User: The target is Small ribosomal subunit protein uS10 domain-containing protein, from Apansporoblastina.

Target sequence: MSTVVDKKEEIPTIDLGEVRNITITLSGTDRKIMNKFSKEFYDFIQKFDPSAKEPVILPTAEAVFTTRKSPCGNGTATFSKHTLRVFQRKFDLTAHDKNITRVAEFLKNSTIDAQLKVNF

Starting antibody Fv, numbered sequentially along each chain (H: heavy, L: light, target residues unprefixed): VH: EVQLQQSGAELVRAGSSVKMSCKASGYTFTKYQMNWVKQRPGQGLEWIGYIYPDDGNTKYNEKFKGKTTLTVDKSSSTAYMQLRSLTSEDSAVYFCARGYQSGFASMFLYWGQGTTLTVSS VL: DISMTQGTSSLSARLGDRVTISCRASQDLYDNLNWYQQKPDGTVSLLIYYAKHLKSGVPSRFSGSGSGTDYSLTISTLEQEDIATYFCQQDYGLSDTFGGGTKLEIK

Expert: Every structure and binding verdict here comes from computation, not experimental measurement.

User: What do H:Y100W, H:G103K and L:L94D do together?

Expert: Predicted binding is weaker than for the starting design, our reference. Originally, H:Y100 in CDR-H3 rests against target I11, H:G103 forms a backbone hydrogen bond with F48, and L:L94 in CDR-L3 lies against helix residues D43 and F44. The variant cannot be placed reliably, so its contacts are unknown, though an aspartate beside D43 could plausibly be repelled.

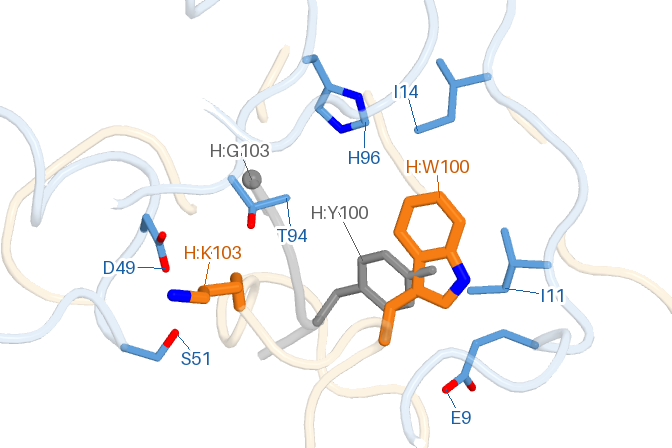
H:Y100W and H:G103K are shown with target I11, I14 and D49, with old side chains gray, new ones orange and target residues blue. These views use one predicted model apiece and draw its polar contacts as dashes; the discussion ignores those that don't recur across predictions.

User: How about L:N32S with L:G93S?

Expert: The predicted effect is negative. In the reference, L:N32 in CDR-L1 touches and hydrogen-bonds to target R102, while the L:G93 backbone bonds to K47. Serine may be too short to replace the asparagine, but no dependable pose emerges to support that.

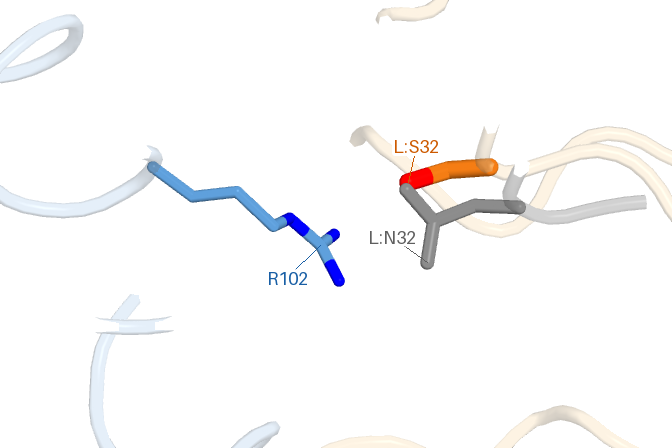
L:N32S is shown with target R102.

User: And H:S102L plus H:A105P, both in CDR-H3?

Expert: This variant is expected to be a stronger binder and becomes the reference. H:S102 only grazes target F48, P50 and H96, and H:A105 grazes K47. Now leucine sits against P50 and proline against K47. The pose shifts, adding an H:G103 backbone bond to N99 and an H:F104 contact with H96, while H:T28 loses its bonds to D6. Extra nonpolar surface and a stiffer loop may both help.

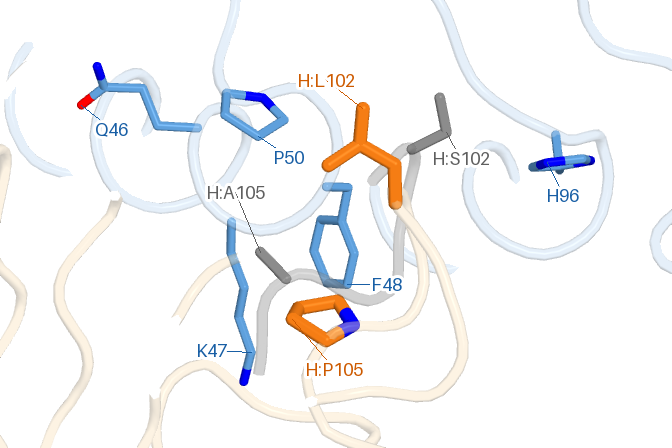
H:S102L and H:A105P are shown with target K47, F48, P50 and H96.

User: What happens with L:Y30S and L:N32D in CDR-L1?

Expert: The pair is disfavored by the calculation. Serine gives up the tyrosine's contact with target E105, while aspartate replaces a hydrogen bond to R102 with salt bridges to K98 and R102. Those charges match, but the pose moves, taking H:L102 off P50 and breaking the H:G103 bond to N99, which may outweigh them.

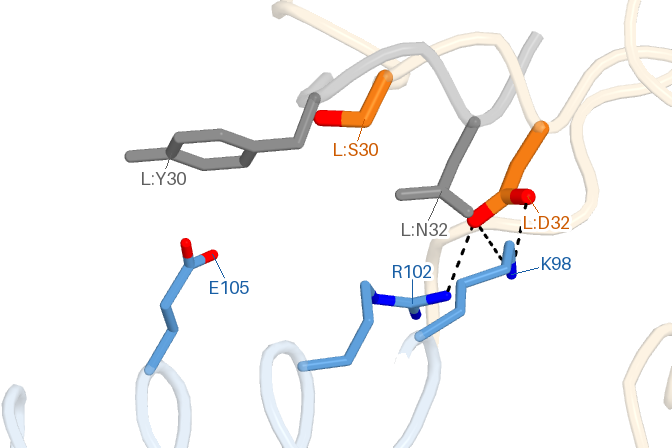
L:N32D and L:Y30S are shown with target K98, R102 and E105.

User: What about L:Y50K and L:G93F?

Expert: That gives a large predicted loss. L:Y50 in CDR-L2 lies against target I14 and K98 and hydrogen-bonds to the latter, and the L:G93 backbone bonds to K47. The new pose is uncertain. Lysine might repel K98, and phenylalanine might crowd a place where glycine fits.

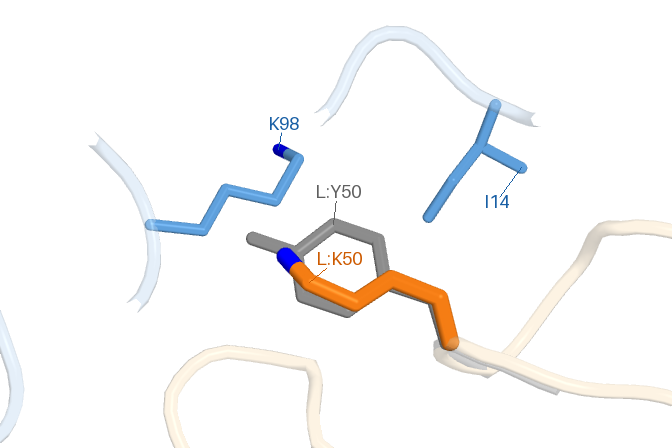
L:Y50K is shown with target I14 and K98, with the variant laid onto the reference pose.

User: How do H:Y50A, H:Y52S and H:G103D fare?

Expert: Predicted binding is much weaker. In CDR-H2, H:Y50 brushes target Q46 and K47 and H:Y52 covers P50, while H:G103 bonds to N99. Aromatic rings suit proline's nonpolar face, so removing them may hurt, but the variant has no trustworthy placement to show which mutation matters.

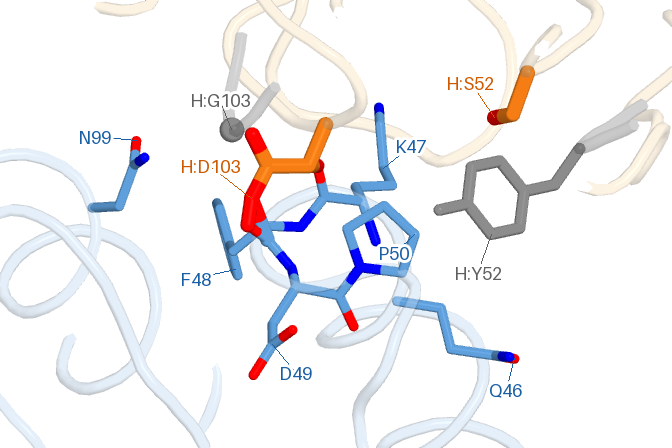
H:G103D and H:Y52S are shown with target F48, D49, P50 and N99.

User: Suppose the mutations are H:Y52R, H:G103N and L:Y92F.

Expert: The calculation strongly disfavors them. Beforehand, H:Y52 meets target P50, H:G103 bonds to N99, and L:Y92 in CDR-L3 leans on E105. The new contacts are unresolved. Dropping a hydroxyl is chemically mild beside replacing a ring with a charge or giving glycine a side chain, but their effects cannot be separated.

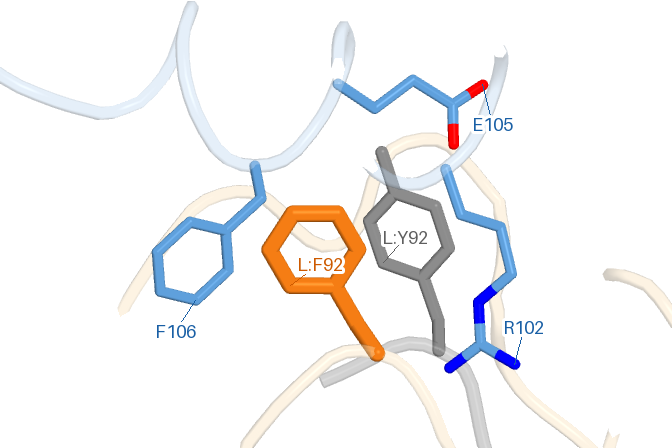
L:Y92F is shown with target R102, E105 and F106.

User: What of H:D55N, L:L29I and L:Y30S?

Expert: They bring a predicted gain, and all three enter the reference. H:D55 in CDR-H2 hardly reaches target P50, whereas asparagine hydrogen-bonds to its backbone. An amide can donate to a carbonyl, which a charged aspartate cannot. L:29 has no stable contact either way, and L:S30 keeps only a faint touch on E105. Elsewhere, H:Q33 gains contact with P50 and the L:D91 backbone bonds to K47. The asparagine is a plausible contributor, though not isolated.

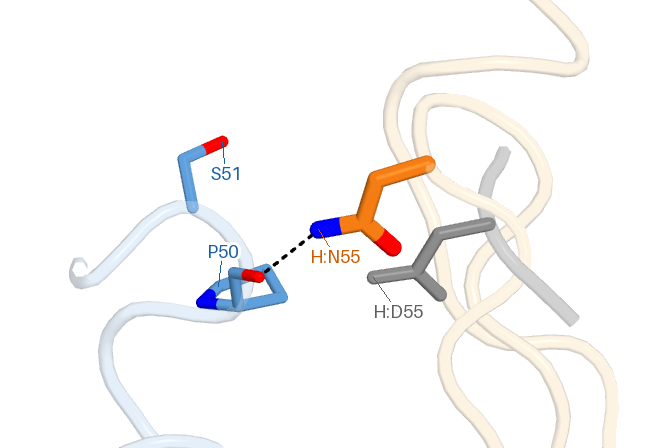
H:D55N is shown with target P50 and S51.

User: What does H:G103Y do alongside L:N32D?

Expert: The predicted effect is strongly negative. Tyrosine trades glycine's bond to target N99 for contacts with L16 and H96. Aspartate goes beyond asparagine's simple R102 contact to form salt bridges with K98 and R102. However, the pose shifts, and H:Q33 and H:L102 both leave P50, so the new contacts may come at the expense of the overall fit.

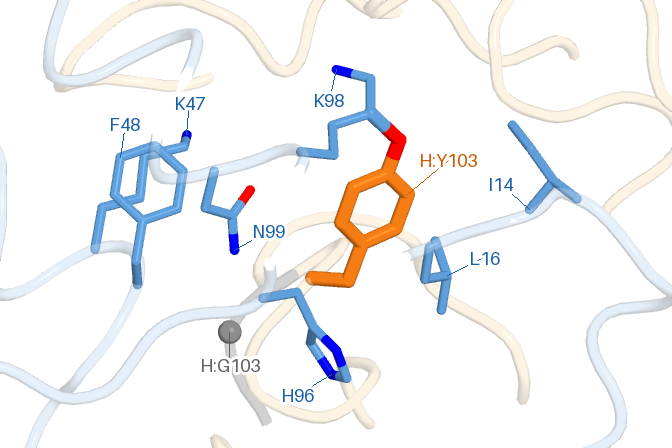
H:G103Y is shown with target L16, H96 and N99.

User: And H:Q101S, H:F104I and L:N32D?

Expert: This is expected to be a weaker binder. Serine loses glutamine's marginal contacts with target L16 and H96. H:F104 spans L16, H96, K98 and N99, while isoleucine reaches only I14 and L16. L:D32 again pairs with K98 and R102. The smaller side chain at H:104 may cover this patch less well than a flat ring.

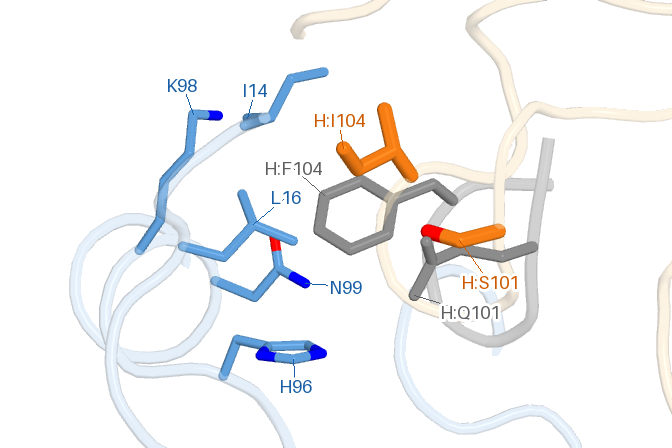
H:F104I and H:Q101S are shown with target I14, L16, H96, K98 and N99.

User: What if H:F104I is paired with H:G103Y?

Expert: The result is a predicted loss. Tyrosine keeps the backbone bond to target N99 and adds V19, D49 and T94, but isoleucine retains only H96 and K98 from the phenylalanine's patch. The pose shifts, breaking the bonds from H:Q33 and H:N55 to the K47 and P50 backbones. A neighboring ring apparently does not compensate.

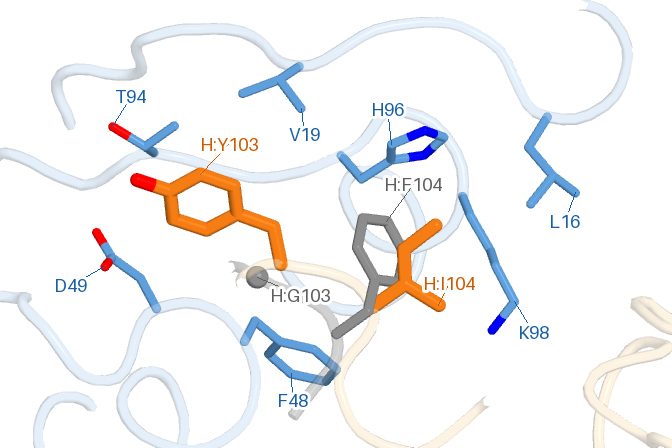
H:G103Y and H:F104I are shown with target V19, D49, T94, H96 and K98.

User: How about H:Y52K, H:F104W and L:N32Q?

Expert: This variant is expected to be a far weaker binder. The original residues contact target P50, the patch around H96, and R102, respectively, and the replacements cannot be positioned with confidence. Tryptophan may be too bulky and lysine a poor partner for proline, but both are inferences.

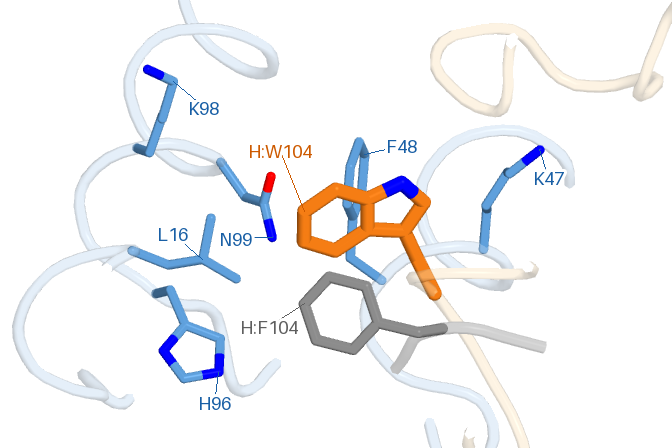
H:F104W is shown with target L16, H96, K98 and N99.

User: What comes of H:G99A, H:G103Y and L:D31N?

Expert: Predicted binding is much weaker. Neither H:99 nor L:31 holds a contact before or after. Tyrosine reaches target T94 and H96 but lacks the bond to N99, and H:F104 loses N99 too. Replacing two glycines might distort CDR-H3, although the contacts hardly explain so large a drop.

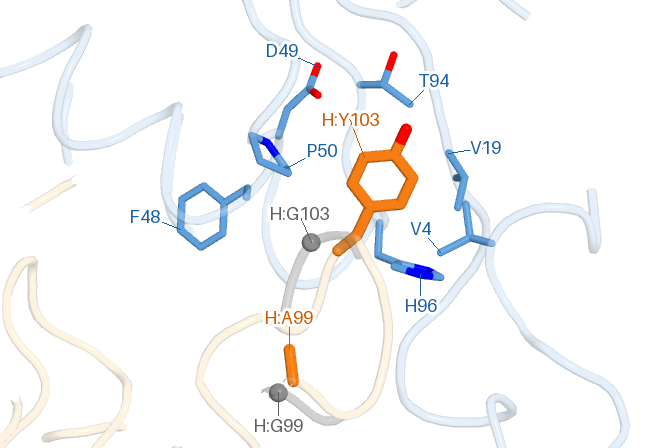
H:G103Y and H:G99A are shown with target F48, T94 and H96.

User: And H:Q101S with H:S106G in CDR-H3?

Expert: The calculation disfavors this pair. H:Q101 skims target L16 and H96, H:S106 skims K47, and neither replacement keeps a steady contact. Such small changes explain little, though glycine could make the loop more flexible.

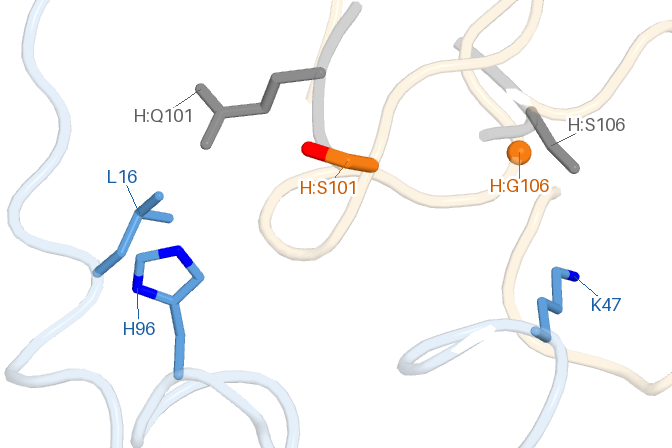
H:Q101S and H:S106G are shown with target L16, K47 and H96.

User: What about H:Q33V, H:Q101S and L:N32D?

Expert: The predicted effect is positive, making this the reference. Valine in CDR-H1 gives up glutamine's bonds to the target Q46 and K47 backbones but stays against P50. Neither H:S101 nor L:D32 keeps a steady contact. In the shifted pose, H:Y50 bonds to the Q46 backbone and meets P50, and H:Y52 adds S51. H:N55 and H:L102 leave P50, and H:G103 bonds to F48 in place of N99. The other two mutations also occur in disfavored variants, so valine may be what lets the tyrosines settle in, but it is never tested alone.

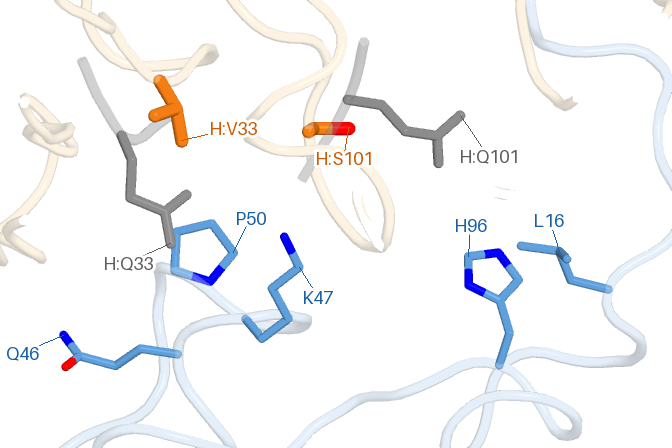
H:Q33V and H:Q101S are shown with target Q46, K47, P50 and H96.

User: How does H:G103Y behave with L:K52S?

Expert: It gives a predicted loss. L:52 in CDR-L2 has no lasting contact in either form. Tyrosine exchanges the backbone bond with target F48 for contacts with V19, T94 and H96, while H:L102 moves from V19, D49 and T94 to P50. The ring seems to compete for a surface that leucine already covers.

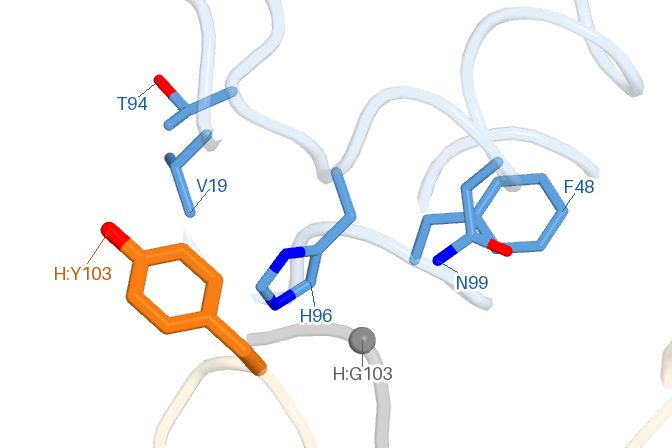
H:G103Y is shown with target V19, F48, T94 and H96.

User: And H:Y50Q, L:Y49F and L:D96E?

Expert: They are strongly disfavored by the calculation. Glutamine loses both the tyrosine's bond to target Q46 and its P50 contact. Framework L:F49 keeps P12 and adds I11, and L:E96 in CDR-L3 preserves the K47 salt bridge. Neighboring H:N57 and H:T58 lose their bonds to P50, A52 and Q46, despite new CDR-H1 bonds to V4 and D6. That suggests a loosened CDR-H2 is the main cost.

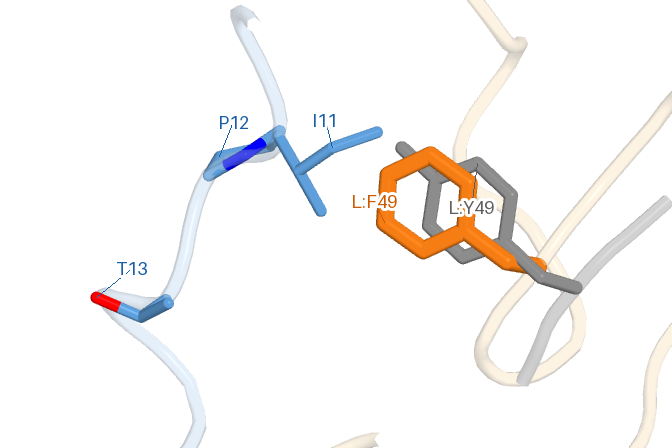
L:Y49F is shown with target I11, P12 and T13.

User: Which design is best overall?

Expert: It is the reference carrying H:Q33V, H:D55N, H:Q101S, H:S102L, H:A105P, L:L29I, L:Y30S and L:N32D. Its predicted binding is far stronger than the starting design's, and its interface is modelled with confidence.

Final sequence: VH: EVQLQQSGAELVRAGSSVKMSCKASGYTFTKYVMNWVKQRPGQGLEWIGYIYPDNGNTKYNEKFKGKTTLTVDKSSSTAYMQLRSLTSEDSAVYFCARGYSLGFPSMFLYWGQGTTLTVSS VL: DISMTQGTSSLSARLGDRVTISCRASQDISDDLNWYQQKPDGTVSLLIYYAKHLKSGVPSRFSGSGSGTDYSLTISTLEQEDIATYFCQQDYGLSDTFGGGTKLEIK

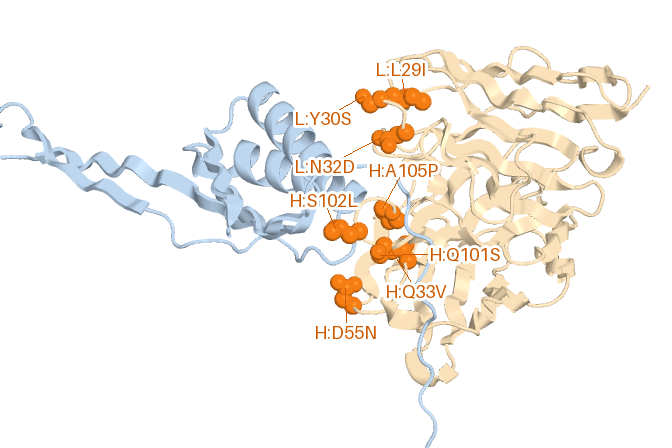
The whole final complex is shown with the target pale blue, the binder pale orange and side chains that differ from the start as orange spheres.

User: What does this target want from a binder?

Expert: The predictions favor nonpolar and aromatic side chains around target P50, supplied by H:V33, H:Y50, H:Y52 and H:P105, with H:N57 bonding to the nearby backbone. In CDR-H3 they favor leucine at H:102 against V19, D49, T94 and H96, glycine at H:103 for backbone bonding to F48, and phenylalanine at H:104 against I14 and L16.

Complementary charges surround these contacts: L:D91 and L:D96 pair with K47, H:K59 with D43, and H:R98 with E9. Rings at H:Y100, L:Y49, L:Y50 and L:Y92 meet I11, P12, I14 and R102, respectively, and L:L94 covers F44.

Every variant that replaces H:G103, H:F104, H:Y50, H:Y52, L:Y50 or L:G93 is predicted to bind more weakly, so those changes are best avoided, although each comes with other mutations. Added salt bridges from L:32 to K98 and R102 appear only in disfavored variants. The predictions favor preserving the fit around P50 and CDR-H3 over simply adding bulk or charge pairs.